A binder for this site has to cover a largely nonpolar helical surface, rich in leucine and methionine, while also accommodating the cluster of acidic side chains beside it. Hydrocarbon is readily buried, whereas a carboxylate gives up its water reluctantly. The target is the death domain of mouse MAP kinase-activating death domain protein.

Target sequence: GMDQGPQEMIDRYLSLGEHDRKRLEDDEDRLLATLLHNLISYMLLMKVNKNDIRKKVRRLMGKSHIGLVYSQQVNE

Starting minibinder, 91 residues: SPSAAPAELALTVALADATLQRFKEATDDEERRRLARQIGSYILQGVRVAAEMKSPERRKIVKEFGKALIDLLIKANPAMAEKAERVKAEL

Backbone model:
């Protein structure tokens, strides 16, 4: 349901110093992975063929670090 | 602006997630169509915001990722194809 994860990340960004900006890049990858998750959920709700979704997402995940982060979130 | 990209991305993702939850619960066809367009718009905004990240190498990766997301969005909701193609062309 509705959660406060992204809002908490916004608050954390506002409180961080320059030194912690590498952690912000990792958080951005997690946000991008969440955006992919939102799109996958959307495609399922819009009745896109599940095999087509899997094929295209798997191709995307194999090309980027963002895909790896998404795989980790899904397995949790 | 690019300097505000991480905070704006987080907000956009949160709005997309909240709207997906409403879409799952909606039973009225008109409301569902409106929510579907709203979700699509948040996804497009998320791609746009993310593509303005500072690092040249990350920017290239995010742009390629974003173009792939947009192609999938068009497949999910062809009614948004014109708006989605416009965003894709801006990347």
């Amino acid at each position: 349901g509705m959660d406060q994860g992204p809002q908490e990340m916004i608050d954390r960004y506002l409180s961080l110093g320059e030194h912690d900006r590498k952690r912000l890049e990792d958080d951005e990858d997690r946000l991008l992975a969440t955006l992919l998750h939102n799109l996958i959920s959307y495609m399922l709700l819009m009745k896109v063929n599940k095999n087509d979704i899997r094929k295209k997402v798997r191709r995307l995940m194999g090309k980027s670090h963002i895909g790896l982060v998404y795989s980790q979130q899904v397995n949790e | 602006s690019p300097s505000a990209a991480p905070a704006e991305l987080a907000l956009t993702v949160a709005l997309a997630d909240a709207t997906l939850q409403r879409f799952k619960e909606a039973t009225d066809d008109e409301e569902r169509r409106r929510l579907a367009r709203q979700i699509g718009s948040y996804i497009l905004q998320g791609v746009r915001v993310a593509a303005e990240m500072k690092s040249p190498e990350r920017r290239k990766i995010v742009k390629e990722f974003g173009k792939a997301l947009i192609d999938l969005l068009i497949k999910a909701n062809p009614a948004m194809a014109e708006k989605a193609e416009r965003v894709k062309a801006e990347l």

The binder's first three helices form the interface, which runs from target E28 and D29, across target L31, L32, L35 and L39, to a patch around target Y42 and M46. Each trial makes its swaps on the template, meaning the best design so far, and is compared with it. All structures and changes in binding described here are computed predictions, and none has been measured.

## Trial 1: I39F+S55N

Binder I39, in helix 2, rests against target Y42, while binder S55 sits in a loop with no steady partner. With both swapped, predicted binding is weaker. The new ring reaches target N38, S41 and Y42, and the asparagine grazes target E28, but the binder shifts and its L20 leaves target N38 and S41. The rearrangement may cost more than it gains, though either swap could be driving it.

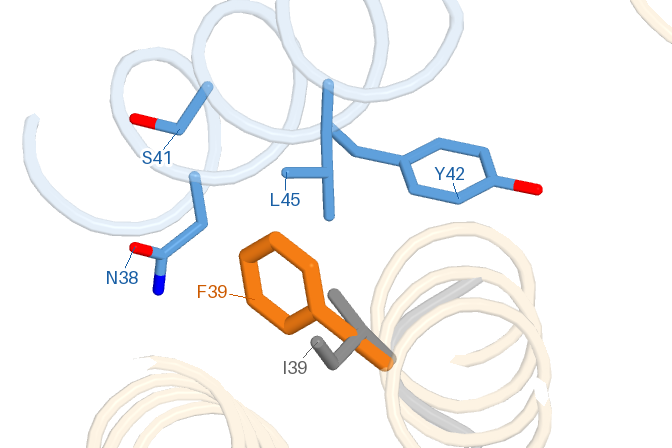
I39F beside target N38, S41 and Y42, with the old binder overlaid on the new pose, the old side chain gray, the new one orange and target residues blue. In every panel, a dashed line is a polar contact in that particular model; the text follows the consensus of the predictions, so the two can differ.

## Trial 2: M53S+N77I

Both binder positions lie in loops: M53 covers target E28 and L32, and N77 hydrogen-bonds to target Y42 while touching target M46. The predicted effect is negative. Serine hydrogen-bonds to target E28 but gives up the leucine, and isoleucine adds target V48 but cannot bond to the tyrosine. Lost nonpolar cover at one end and a lost hydrogen bond at the other are both plausible causes.

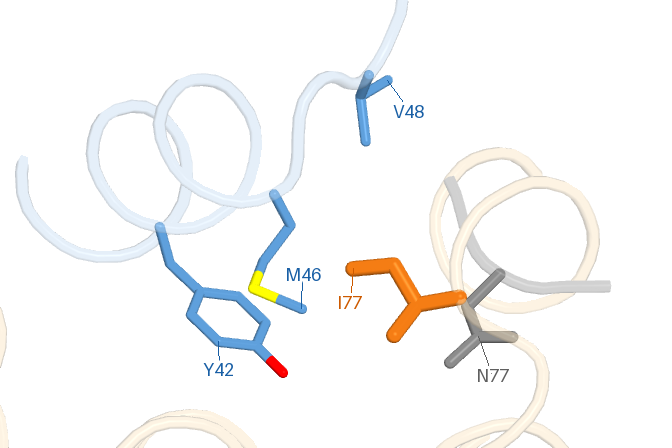
N77I with target Y42, M46 and V48.

## Trial 3: L9V+V13L

On binder helix 1, L9 lies against target L31 and L32, and V13, a turn along, against target T34 and L35. This variant is expected to be a much weaker binder. The shorter valine holds no steady contact, the longer leucine extends to target N38, and the binder changes position. Moving bulk along the helix probably spoils its fit, even though the overall composition is unchanged.

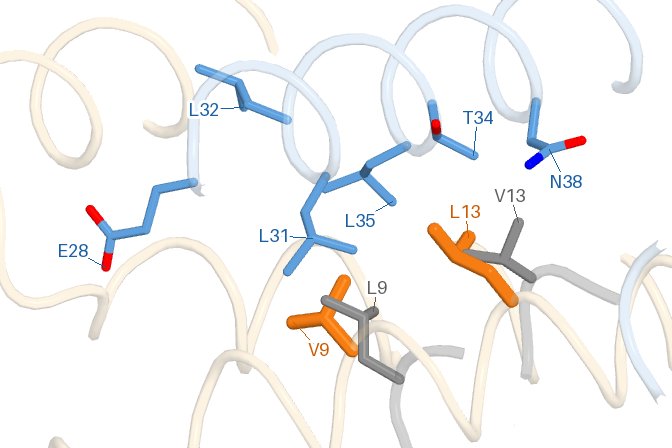
L9V+V13L among target L31, L32, T34, L35 and N38.

## Trial 4: Q21L+G46V

Binder Q21, in helix 1, makes no consistent contact, and binder G46, in helix 2, only brushes target L35. Predicted binding is far weaker, and the binder can no longer be placed reliably. A branched side chain may not fit where glycine allowed a close approach, but there are no trustworthy new contacts to confirm this.

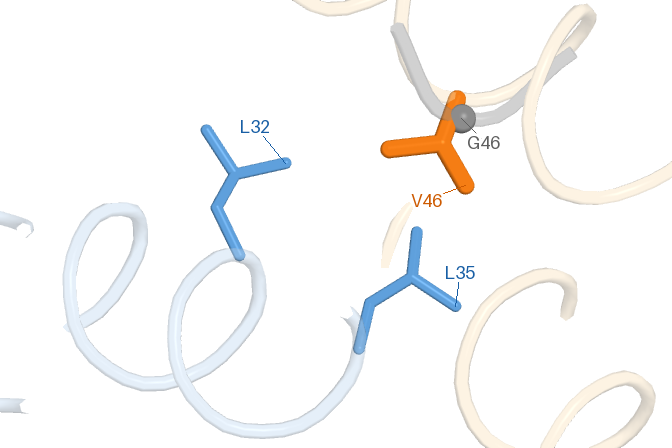
G46V near target L32 and L35, with the old binder overlaid on the new pose.

## Trial 5: F65W+L73Y

In binder helix 3, F65 nestles among target L36, L60 and I66, and L73 meets target Y42. The predicted effect is strongly negative, with no dependable arrangement of the complex. Both swaps enlarge side chains already in contact with the target, so crowding is a reasonable guess.

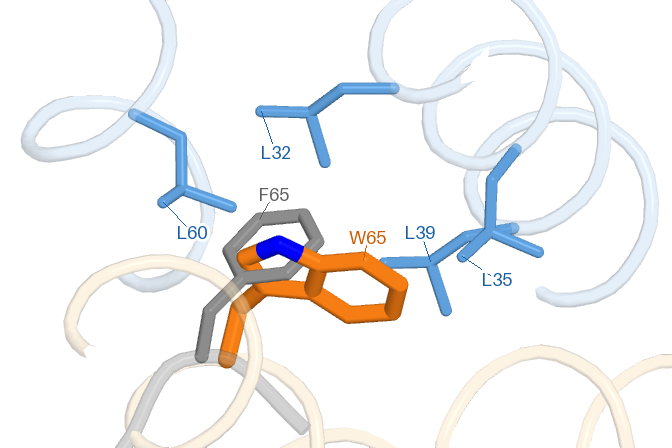
F65W with target L32, L35, L39 and L60, the old binder superposed on the new pose.

## Trial 6: V13L+G46W

These swaps converge on target L35, which binder V13 contacts along with target T34, and which binder G46 just reaches. The result is expected to be a much weaker binder, and its placement is uncertain. Both positions have now been enlarged twice with large losses, suggesting limited room around target L35, although neither has been changed alone.

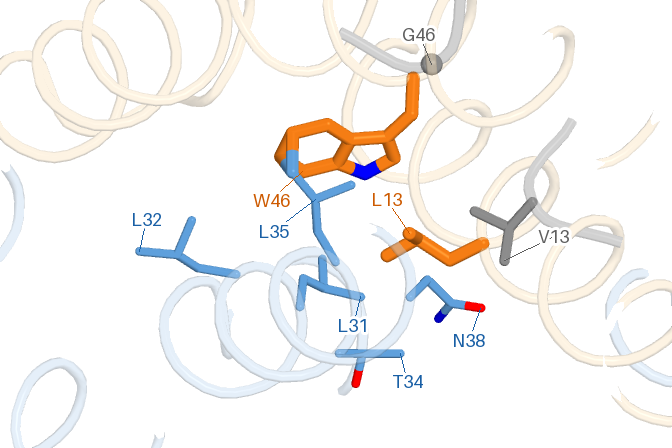
V13L+G46W beside target L31, L32, T34, L35 and N38.

## Trial 7: F23L+A76L

Binder F23, in helix 1, covers target L45 and M46, while binder A76, in helix 3, tucks against target Y42, M43 and M46. Predicted binding is much weaker, and no convincing pose emerges. Leucine may be too large for the alanine's niche, a poor substitute for the flat ring, or both.

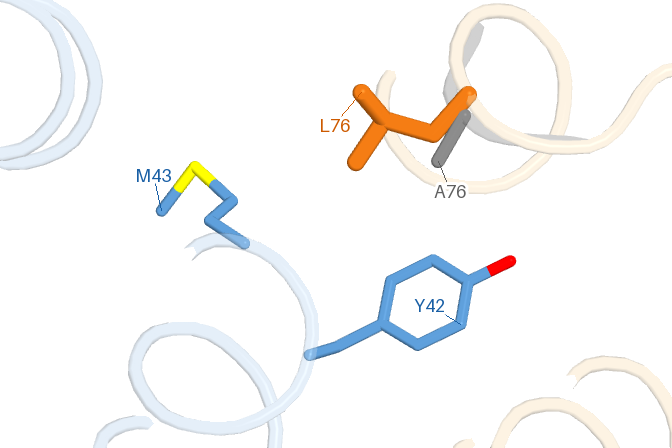
A76L against target Y42 and M43, with the old binder laid over the new pose.

## Trial 8: P6L+I43V

Binder P6, early in helix 1, touches target Y13 and E28, and binder I43, in helix 2, touches target L39. The predicted effect is large and negative. The modelled complex is too uncertain to explain it. Trimming the isoleucine could leave a gap near the middle of the interface, but its share cannot be separated from that of the proline swap.

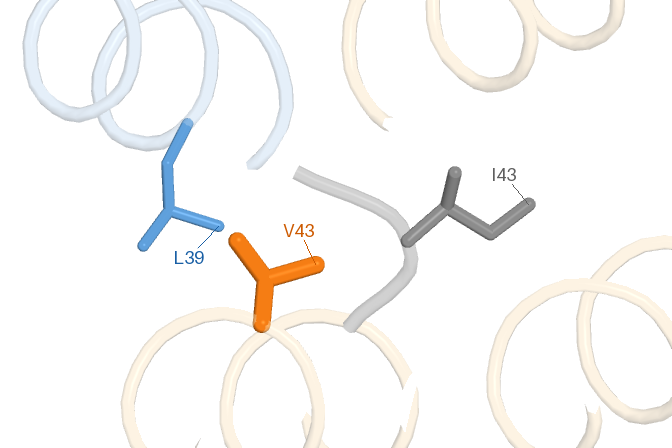
I43V next to target L39, the old binder superposed on the new pose.

## Trial 9: P6K+M53S

Binder P6 and M53 both lean on target E28, the proline also meeting target Y13 and the methionine target L32. This pair is expected to give a weaker binder. Lysine lies along target D26 and D27 and hydrogen-bonds to the former's backbone, while serine scarcely reaches target E28. Both trials containing M53S have lost ground, hinting that a small polar residue serves poorly there.

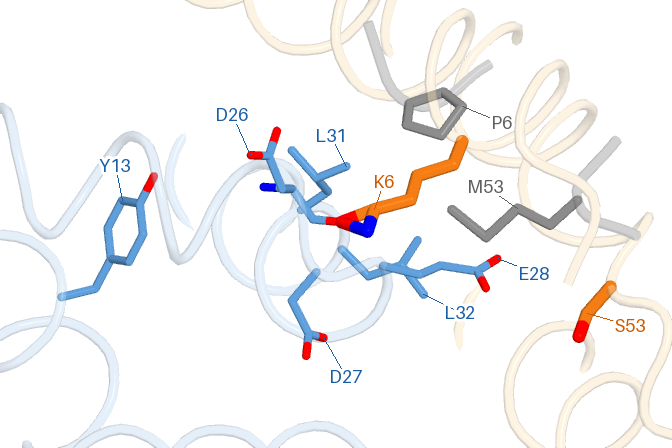
P6K+M53S with target Y13, D26, D27, E28 and L32.

## Trial 10: A10M+D17N

Along binder helix 1, A10 sits on target L31 and D17 skims target N38. Predicted binding is weaker. Methionine contacts target M9 instead of the leucine, asparagine only grazes target D3 and N38, and binder L9 loses target L32. The long side chain may be unable to use the space that alanine occupies.

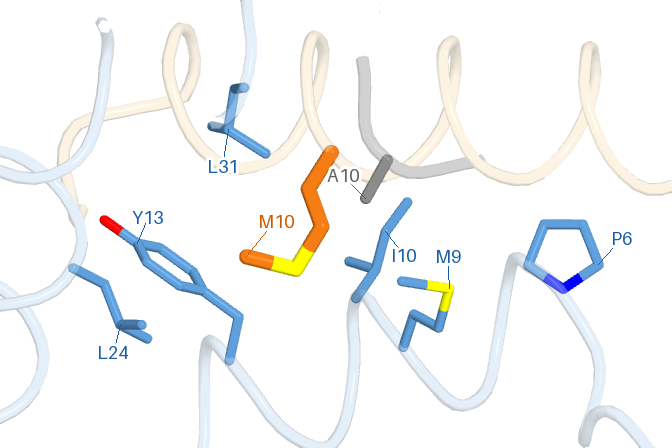
A10M among target M9, Y13, L24 and L31.

## Trial 11: A7E+V87L

Binder A7, in helix 1, lightly touches target Y13, whereas binder V87, in helix 4, has no regular contact with the target. The predicted effect is sharply negative. The glutamate lands beside target E25, the binder moves, and the new leucine still finds no partner. Repulsion between carboxylates is the likeliest explanation, though an effect of V87L on the binder's fold remains possible.

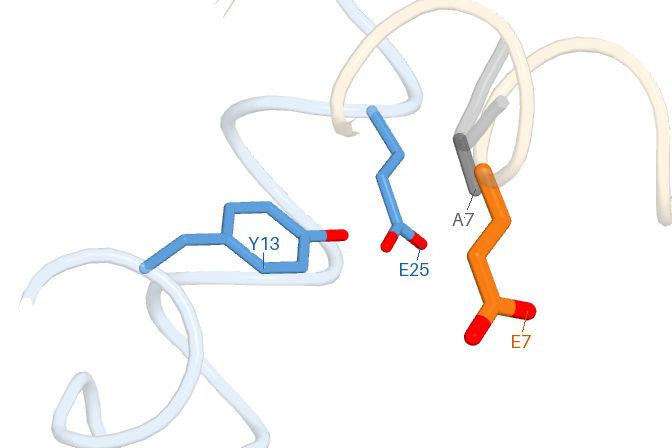
A7E near target Y13 and E25, with the old binder overlaid on the new pose.

## Trial 12: I39F+K54P

Binder I39 contacts target Y42, and the binder's loop residue K54 has no steady partner. Predicted binding is stronger, and both swaps enter the template. Phenylalanine spans target N38, L39 and Y42. Proline makes no lasting contact, but nearby binder R58 gains a salt bridge to target E28, and binder V62 meets target L32.

The ring may fill the surface better while proline stiffens the loop. Since I39F also appears in trial 1, its companion swap evidently matters.

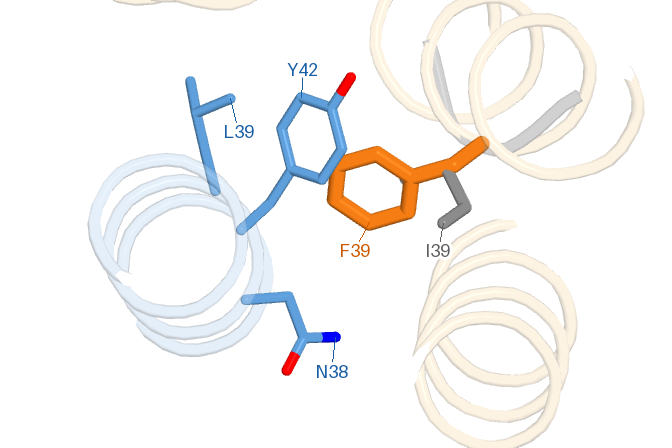
I39F against target N38, L39 and Y42, the old binder superposed on the new pose.

## Trial 13: A10L+A16W

Two alanines of binder helix 1 grow: A10, which rests on target L31, and A16, which brushes target L35 and N38. The variant is expected to be a far weaker binder than the new template, and it has no reliable pose. These small residues probably let the helix lie close to the target, an inference that also fits A10M.

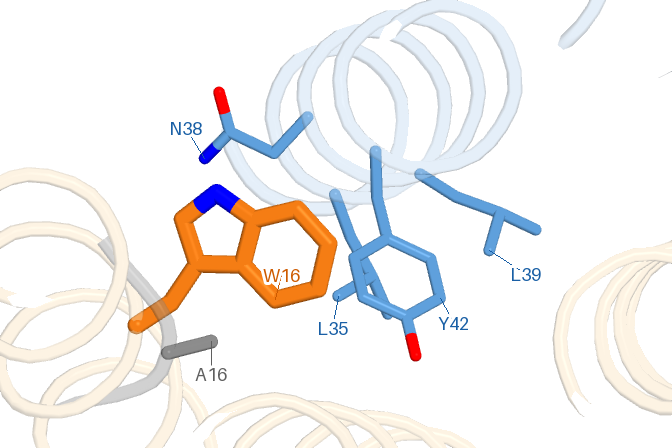
A16W with target L35, N38, L39 and Y42, the old binder laid over the new pose.

## Trial 14: A10E+L69I

Binder A10 faces target L31, and binder L69, in helix 3, lies against target L36 and L39. Predicted binding is much weaker, leaving no trustworthy contacts to inspect. Glutamate would bring bulk and charge to a leucine surface, and isoleucine's branch near the backbone could disturb the packing. Every replacement of binder A10 has fared poorly, though always alongside another swap.

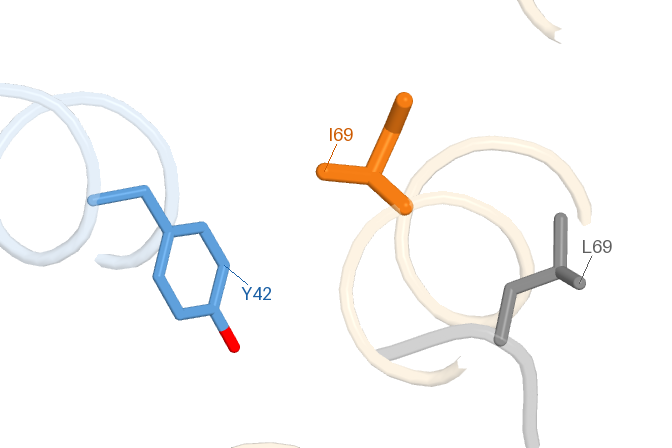
L69I and target Y42, with the old binder overlaid on the new pose.

## Trial 15: P6F+A76I

In this template, binder P6 touches target E28, and binder A76 touches target Y42 and M43. The predicted effect is negative. Phenylalanine spreads over target L24, D27 and L31, and isoleucine adds target L39. However, binder L69 loses target L39 and binder L72 loses target M43. As with A76L, the larger residue may disturb the seating of helix 3.

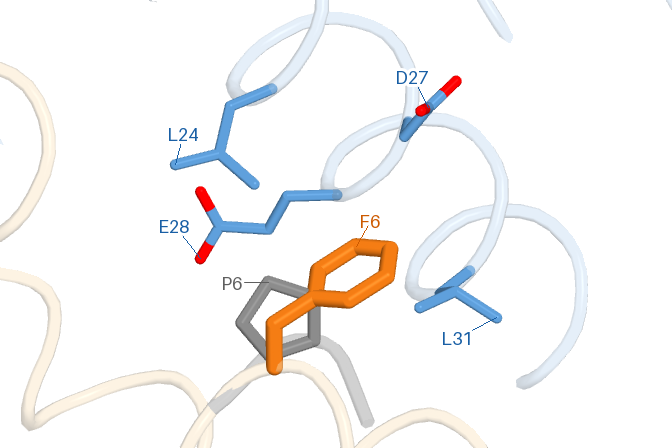
P6F beside target L24, D27, E28 and L31.

## Trial 16: M53Y+L73V

Binder M53 now rests on target E28, and binder L73 on target L39. With the first enlarged and the second shortened, predicted binding is far weaker. The pose is too doubtful to reveal why. A rigid ring may suit the loop less well than flexible methionine, and valine both reaches less far and favors helices less than leucine.

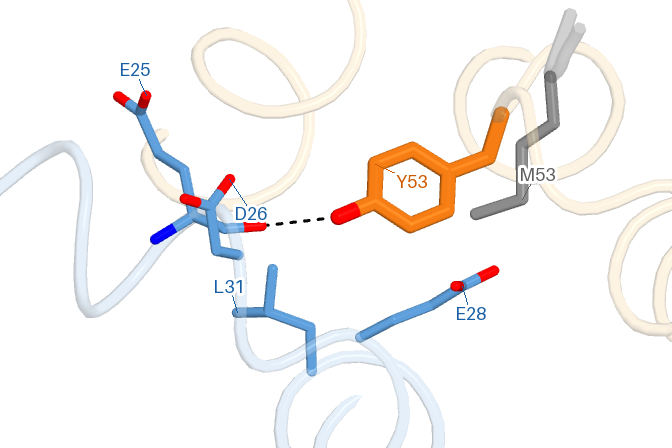
M53Y near target E25, D26, E28 and L31, the old binder superposed on the new pose.

## Trial 17: P6L+S55N

Binder P6 lies on target E28, while binder S55 has no consistent contact. The pair is expected to make a weaker binder. Leucine meets target E25 and E28, asparagine grazes the latter, and the binder shifts, losing the salt bridge from its R58 to target E28. S55N also accompanies a shift in trial 1, which makes it a suspect without proving it responsible.

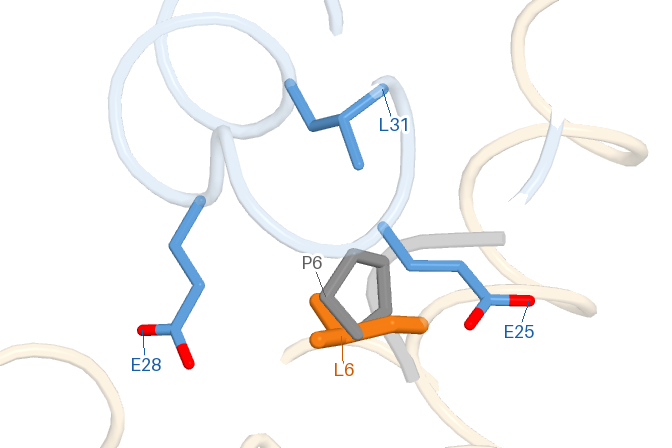
P6L with target E25, E28 and L31, the old binder laid over the new pose.

## Trial 18: P6L+A68G

Binder P6, on target E28, is swapped this time together with binder A68, which touches target L60 from helix 3. The predicted effect is positive, and both swaps are carried forward. Leucine covers target L24, D27, E28 and L31, while glycine keeps only a glancing contact with target L60. Binder P2 also picks up target R12 and Y13, and binder P54 reaches target M9.

Broader packing around the start of helix 1 is a plausible reason. Yet P6L loses ground with two other partners, so any benefit seems to depend on context, and the contacts do not explain what glycine contributes.

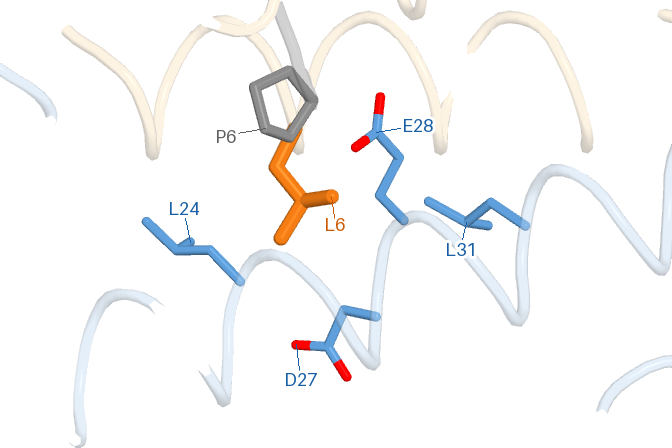
P6L among target L24, D27, E28 and L31.

## Trial 19: A36S+V62Y

Binder A36, in helix 2, touches target Y42, and binder V62, in helix 3, touches target L32. Predicted binding is stronger, and the template takes both swaps. Serine keeps the contact with target Y42 and adds a hydrogen bond. The new tyrosine retains target L32, reaches target I66 and hydrogen-bonds to target E28 and D29. Binder R58 trades its salt bridge with target E28 for one with target E25, while binder L6 lets go of target L24 and L31.

Both swaps add a hydroxyl while preserving their existing packing, which probably explains the gain, though their shares are unknown. Tyrosine seems well matched to this boundary, with a ring for the nonpolar side and a donor for the acids.

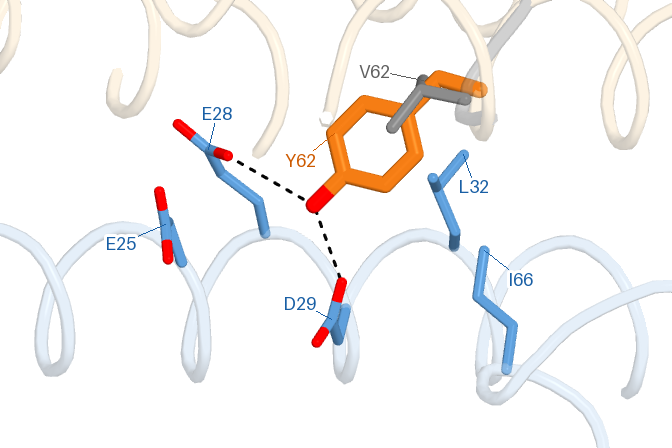
V62Y with target E25, E28, D29, L32 and I66.

## The final design and what the target wants

The best design of the series carries P6L+A36S+I39F+K54P+V62Y+A68G. It is expected to be a much stronger binder than the start, and its interface is modelled with confidence.

Final sequence: SPSAALAELALTVALADATLQRFKEATDDEERRRLSRQFGSYILQGVRVAAEMPSPERRKIYKEFGKGLIDLLIKANPAMAEKAERVKAEL

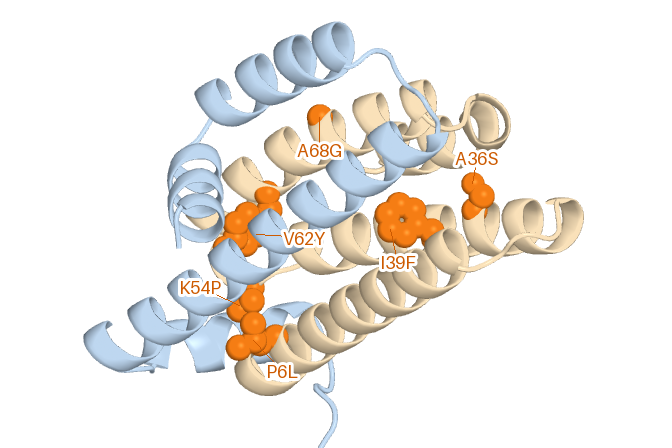
The whole final complex, with the target pale blue, the binder pale orange and side chains that differ from the start as orange spheres.

The predictions favor a closely fitted nonpolar core. Binder L9, A10 and V13 cover the region around target L31, while binder F65, L69, L72 and L73 follow the surface from target L32 to target M43. Around target Y42, they favor aromatic residues at binder positions 23 and 39, leucine at 20, alanine at 76, and small hydrogen-bonding side chains at 36 and 77. At the acidic edge, the preferred binder combination is leucine at 6, methionine at 53, proline at 54, arginine at 58 and tyrosine at 62, supplying packing together with partners for the carboxylates.

The predictions disfavor extra bulk at binder positions 10, 13, 16, 46, 65 and 76, shorter side chains at 9, 23, 43, 53 and 73, asparagine at 55, and an acid facing target E25. Because every swap comes in a pair, these preferences are inferences about individual positions. Taken together, they favor keeping small residues where the helices approach closely and adding polar bonds where the existing packing can be retained.